# Reshaping a minibinder against a bacterial tRNA-specific adenosine deaminase

The surface this binder covers on bacterial tRNA-specific adenosine deaminase centres on a long helix near the N-terminus, flanked by strand residues and parts of other helices. The binder is a 64-residue protein with four helices.

Target: MKEQLQATSISQKDTFWMKHALALAQEAAQKGEVPVGAIVVYKDTIIGAAHNLRETHQDPIAHAEILAIKQASDHLGSWRLENCTLYVTLEPCPMCSGALWLSRIERCVFGCRDPKSGFLGSISNLMDQEKLNHHYEICSGVLENECSEILRTFFRRIRERKSQKEQNKI

Starting design: MSAYEAWSEFLRENPALRRLLYPGGPPESELERAASLDLRPSTPAGRYYRRLLRLAREARRRRR

All structures here are computed, as is every call on whether a swap helps, hurts or preserves binding; nothing is measured. Each trial modifies the best design so far, the template.

## Trial 1: p.Arg33Asn and p.Tyr49Glu

Binder Arg33, in helix 3, grazes target Phe16, while Tyr49, in helix 4, packs and hydrogen-bonds against target His20. The model says the pair severely weakens the interface. No reliable pose emerges. Losing the ring beside His20 may matter, but neither swap is isolated.

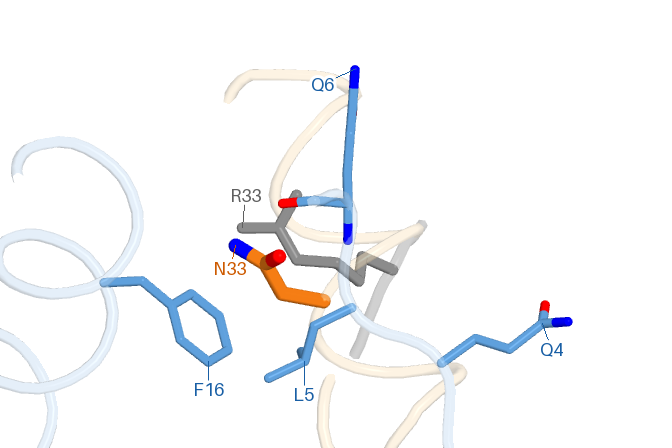
p.Arg33Asn, overlaid on the template's pose near target Phe16, with the old side chain gray, the new one orange and target residues blue. In every panel, a dashed line is a polar contact in that particular model; the description keeps to bonds found in a majority of the models.

## Trial 2: p.Phe10Asp

Binder Phe10, in helix 1, rests on target Ala23. The p.Phe10Asp variant should bind far less tightly than the template. The model cannot place it confidently, plausibly because a short, charged side chain makes poor cover for a nonpolar spot.

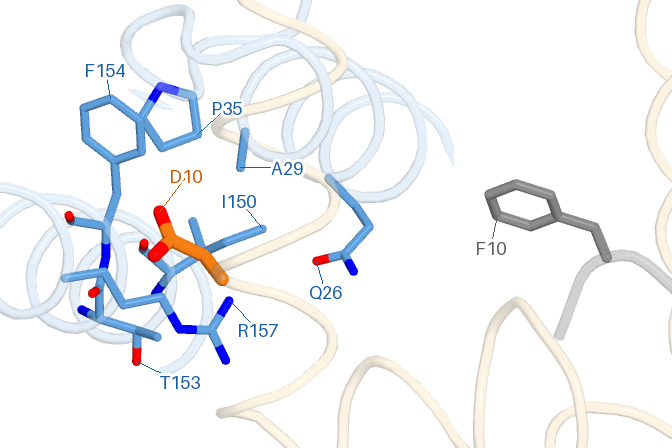
p.Phe10Asp, overlaid on the template's pose, with target residues including Gln26, Ile150 and Phe154.

## Trial 3: p.Ser36Arg and p.Leu37Gln

Neither binder Ser36, in helix 3, nor Leu37, in the following loop, keeps steady contact with the target. From what the model says, the pair likely enhances binding, and it becomes the template. Arg36 forms a salt bridge with target Asp44, while Gln37 meets target Trp17 and hydrogen-bonds to Asp44's backbone. Binder Arg33 also settles against both. The pair seems to extend the interface.

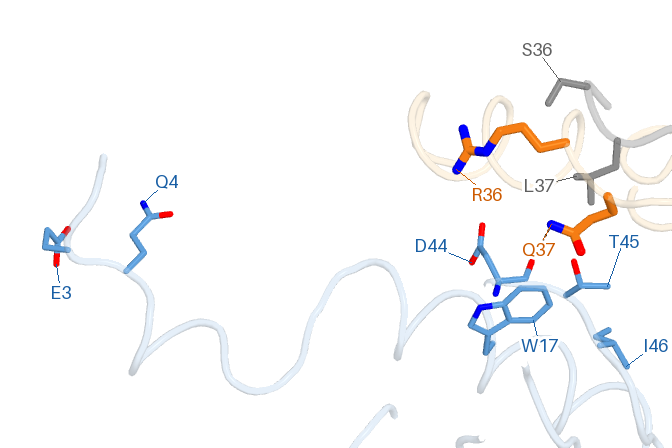
p.Ser36Arg and p.Leu37Gln near target Trp17 and Asp44.

## Trial 4: p.Leu17Tyr and p.Pro44Gln

Binder Leu17, in helix 2, touches target Gln26; Pro44, in helix 4, sits against target Ile47 and His75. The computed verdict is sharply reduced binding. Without a trustworthy pose, tyrosine's bulk and the loss of proline's rigidity both remain suspects.

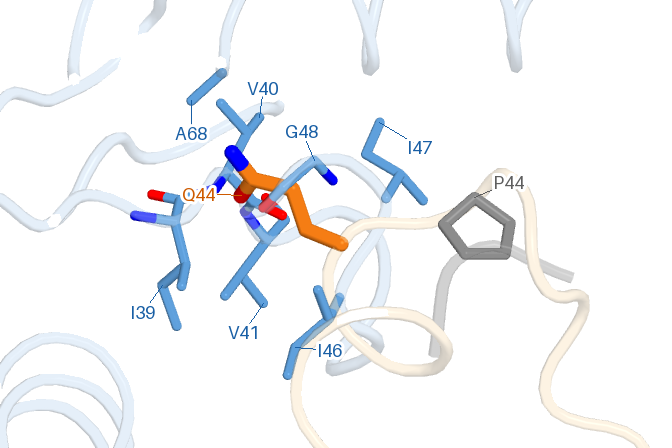
p.Pro44Gln, overlaid on the template's pose near target Ile46 and Ile47.

## Trial 5: p.Arg33Glu

Binder Arg33 now lies across target Lys13, Phe16 and Trp17 and pairs with Asp44. Grafting p.Arg33Glu onto the template loosens its predicted grip. Glutamate only brushes Lys13 and Phe16, and binder Arg36 loses its salt bridge too. Target Asp44 probably favors a positive partner with arginine's reach.

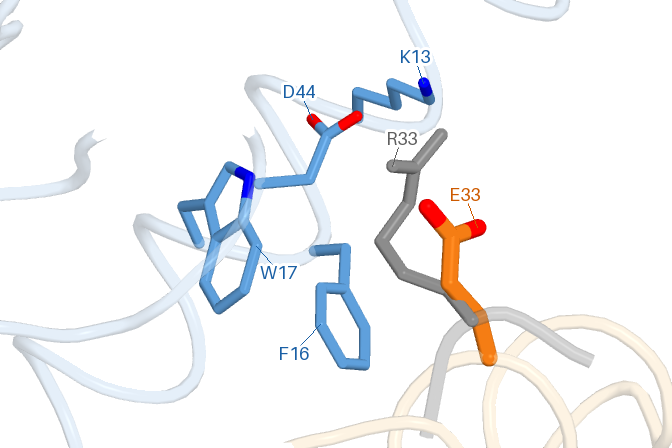
p.Arg33Glu with target Lys13, Phe16, Trp17 and Asp44.

## Trial 6: p.Tyr49Trp

Binder Tyr49 offers target His20 a ring and a hydrogen bond. The model says p.Tyr49Trp strengthens the interface, so it is carried forward. Tryptophan keeps the packing without that bond, while binder Tyr48 trades a hydrogen bond to His20's backbone for one to its side chain. Ring contact may matter more here than the hydroxyl.

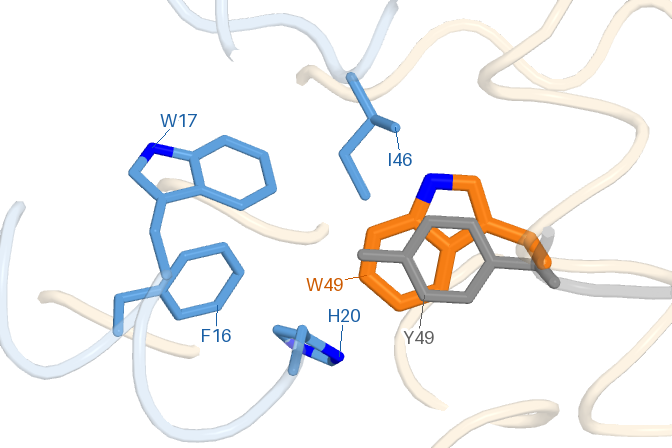
p.Tyr49Trp near target Phe16, Trp17 and His20.

## Trial 7: p.Asn14Phe

Binder Asn14, in the loop after helix 1, hydrogen-bonds to target Gln30. The p.Asn14Phe variant should bind more tightly, and it takes over as template. The ring lies against target Gln26 and Gln30, and binder Phe10 also reaches Gln26. Covering the glutamines' methylene groups plausibly outweighs an exposed hydrogen bond.

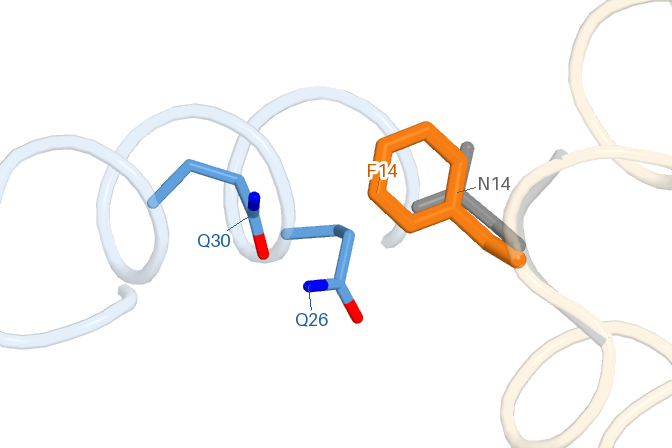
p.Asn14Phe with target Gln26 and Gln30.

## Trial 8: p.Ala45Gln

Binder Ala45, in helix 4, makes a backbone-to-backbone hydrogen bond with target Ile46. According to the model, p.Ala45Gln likely diminishes binding. Glutamine keeps that bond, adds another to Ile46's backbone and packs against target Thr45 and Ile46. However, binder Arg33 and Gln37 leave target Trp17, which may offset the gains.

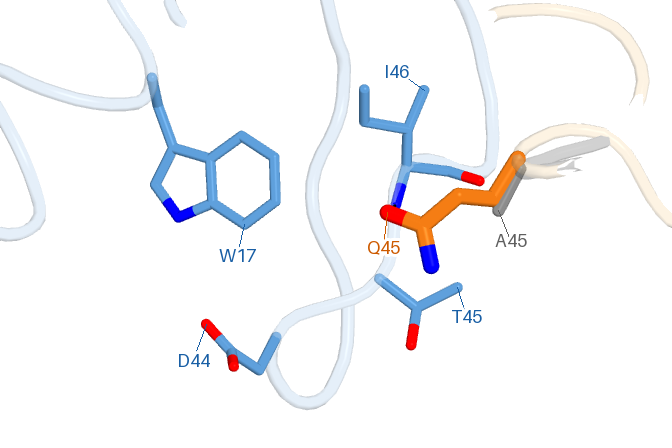
p.Ala45Gln with target Trp17, Asp44, Thr45 and Ile46.

## Trial 9: p.Ser29Glu and p.Ala34Leu

In binder helix 3, Ser29 and Ala34 only skim target Gln12 and Phe16, respectively. The predicted verdict is improved binding, and both swaps join the template. Glu29 now packs against Gln12 and Leu34 against Phe16. Longer side chains seem to close gaps, though their separate contributions are unknown.

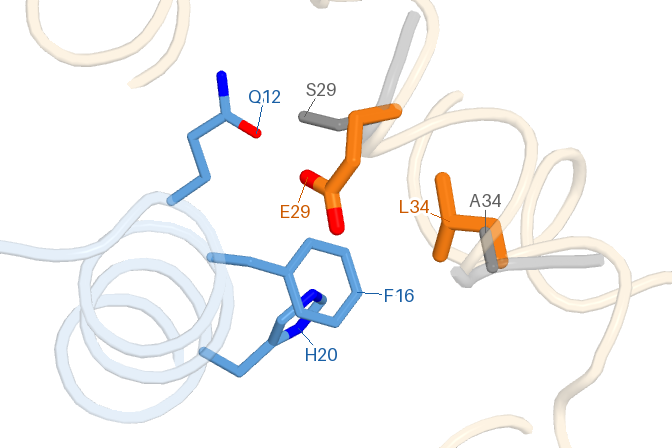
p.Ser29Glu and p.Ala34Leu near target Gln12 and Phe16.

## Trial 10: p.Tyr48Ile

Binder Tyr48, in helix 4, contacts target His20, Leu24 and Ile46 and hydrogen-bonds to His20. Grafting p.Tyr48Ile onto the template greatly loosens its modelled grip. Isoleucine touches target Leu24, Ile46 and Ala49 but misses His20, and binder Ala45 loses its backbone bond. Hydrophobicity alone apparently cannot replace tyrosine's shape and hydroxyl.

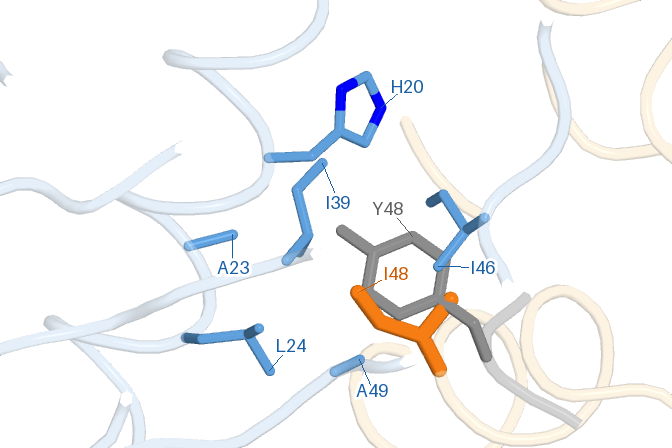
p.Tyr48Ile with target His20, Leu24, Ile46 and Ala49.

## Trial 11: p.Ala45Gln and p.Trp49Tyr

Binder Ala45 holds the backbone of target Ile46, and Trp49 leans on target His20. The model says the pair leaves interface strength about the same, so the template stays. Gln45 adds its earlier contacts and Tyr49 hydrogen-bonds to His20, while binder Arg33 again leaves target Trp17. The contacts do not explain why glutamine is tolerated this time.

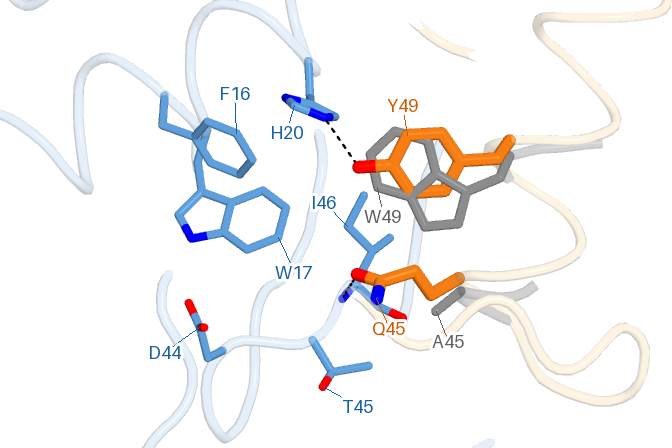
p.Ala45Gln and p.Trp49Tyr near target His20, Thr45 and Ile46.

## Trial 12: p.Arg33Phe and p.Ala45Gln

Binder Arg33 spans target Lys13, Phe16, Trp17 and Asp44, while Ala45 bonds to target Ile46. This variant should bind less tightly than the template. Gln45 packs against target Thr45 and Ile46, and Phe33 retains Lys13 and Phe16, but the salt bridges to Asp44 vanish. Lost charge may contribute, though p.Ala45Gln alone was also unfavorable.

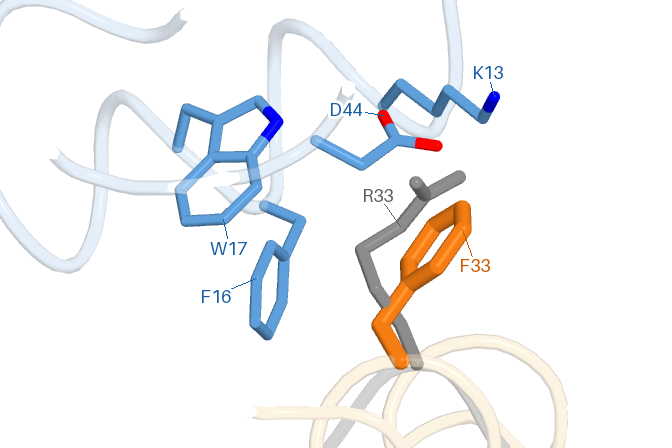
p.Arg33Phe with target Lys13, Phe16, Trp17 and Asp44.

## Trial 13: p.Tyr48Phe

Binder Tyr48 sits among target His20, Leu24 and Ile46, hydrogen-bonded to the histidine. Going by the model, p.Tyr48Phe likely diminishes binding. Phenylalanine preserves the packing but not the bond. The drop is smaller than with isoleucine, suggesting that ring and hydroxyl both contribute.

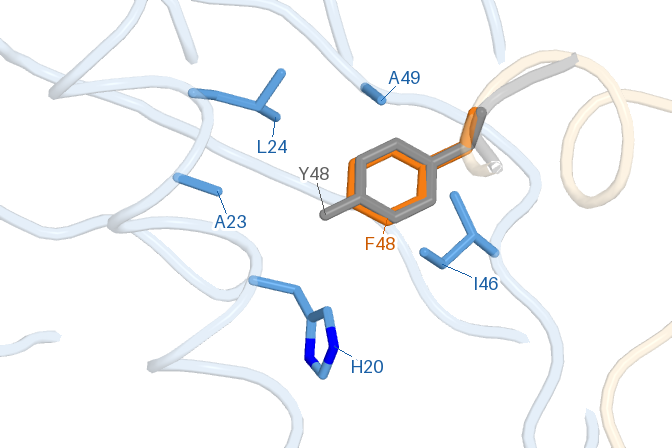
p.Tyr48Phe with target His20, Leu24, Ile46 and Ala49.

## Trial 14: p.Trp49Tyr

Binder Trp49 rests against target His20. The computed verdict on p.Trp49Tyr is essentially unchanged binding, and Trp49 stays. Tyrosine packs and hydrogen-bonds there, while binder Tyr48 switches to His20's backbone. Tryptophan's earlier advantage does not recur, so it may depend on the surrounding design.

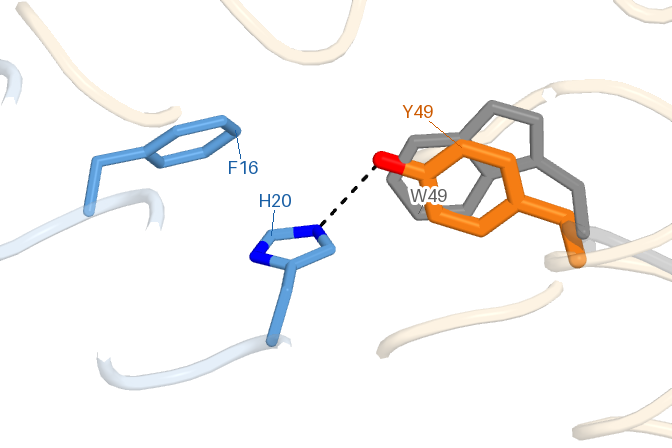
p.Trp49Tyr with target Phe16 and His20.

## Trial 15: p.Phe10Ile and p.Arg36His

Binder Phe10 covers target Ala23 and Gln26, and Arg36 pairs with target Asp44. Grafting both swaps onto the template sharply loosens its predicted grip. Neither replacement keeps steady contact. Isoleucine probably lacks the reach, and histidine is shorter than arginine and mostly uncharged; either could drive the loss.

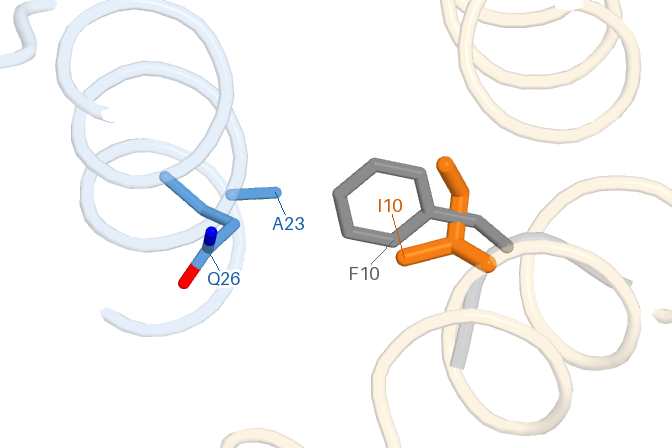
p.Phe10Ile with target Ala23 and Gln26.

## Trial 16: p.Trp7His and p.Leu55Tyr

Binder Trp7, in helix 1, spans target Lys19, His20 and Ala23; Leu55, in helix 4, touches target Glu27. The model says the pair weakens the interface. His7 reaches only His20, while Tyr55 keeps Glu27 and adds target Gln30. The smaller ring at position 7 is a plausible but unisolated cause.

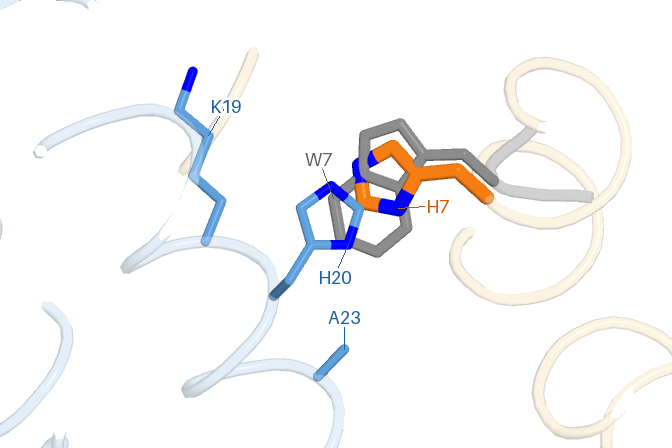
p.Trp7His with target Lys19, His20 and Ala23.

## Trial 17: p.Glu32Ala

Binder Glu32, in helix 3, has no lasting target contact. The p.Glu32Ala variant should bind about as well as the template, which is retained. Alanine makes no steady contact either, consistent with a position outside the interface.

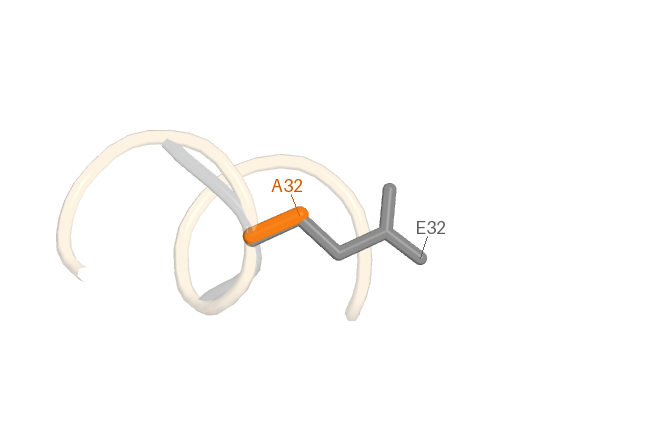
p.Glu32Ala, with no target residue near enough to draw.

## Trial 18: p.Leu55Lys

Binder Leu55 packs against target Glu27. From what the model says, p.Leu55Lys likely diminishes binding. Lysine touches Glu27 without forming a salt bridge, and binder Arg51 loses its hydrogen bond to target Ala49's backbone. The added charge may sit poorly near Arg51, which already pairs with Glu27.

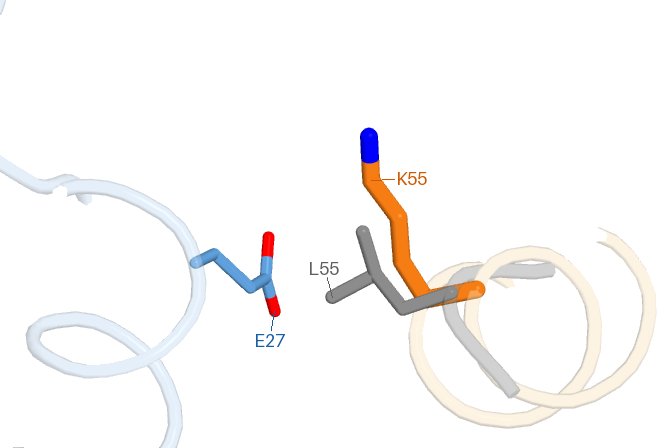
p.Leu55Lys with target Glu27.

## The resulting design

The best design is the trial 9 template, carrying p.Asn14Phe, p.Ser29Glu, p.Ala34Leu, p.Ser36Arg, p.Leu37Gln and p.Tyr49Trp. It is predicted to bind far better than the starting design, with a confidently modelled interface.

Final design: MSAYEAWSEFLREFPALRRLLYPGGPPEEELERLARQDLRPSTPAGRYWRRLLRLAREARRRRR

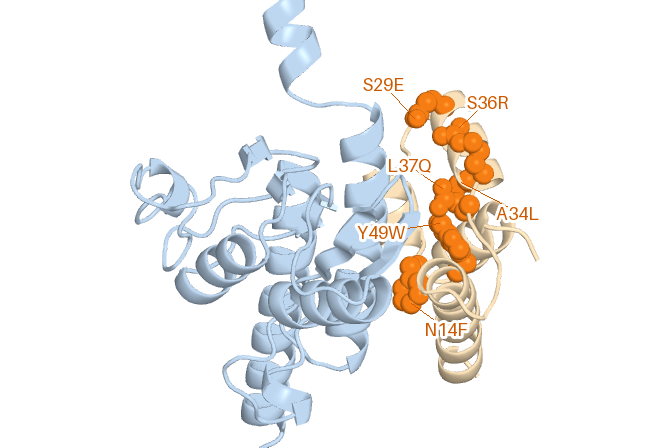
The final complex, with the target pale blue, the binder pale orange and changed side chains as orange spheres.

## What this target wants from a binder

The predictions favor aromatic cover along the target's long helix. Binder Tyr48 supplies both a ring and a hydroxyl at target His20, with tryptophan or tyrosine beside it at position 49. Binder Phe10 and Phe14 cover target Ala23, Gln26 and Gln30. Binder Trp7 also appears worth keeping, though it was only changed in a pair.

Around this core, the model favors arginines at binder positions 33 and 36, facing target Asp44. Gln37, Glu29 and Leu34 usefully reach target Trp17, Gln12 and Phe16, although each arrived with a partner swap. Binder position 32 tolerates alanine.

The predictions argue against losing the ring at binder position 10 or 48, an acid at 33, or lysine at 55. Glutamine at 45 adds contacts yet never beats alanine, so a swap is best judged by what happens across the whole interface.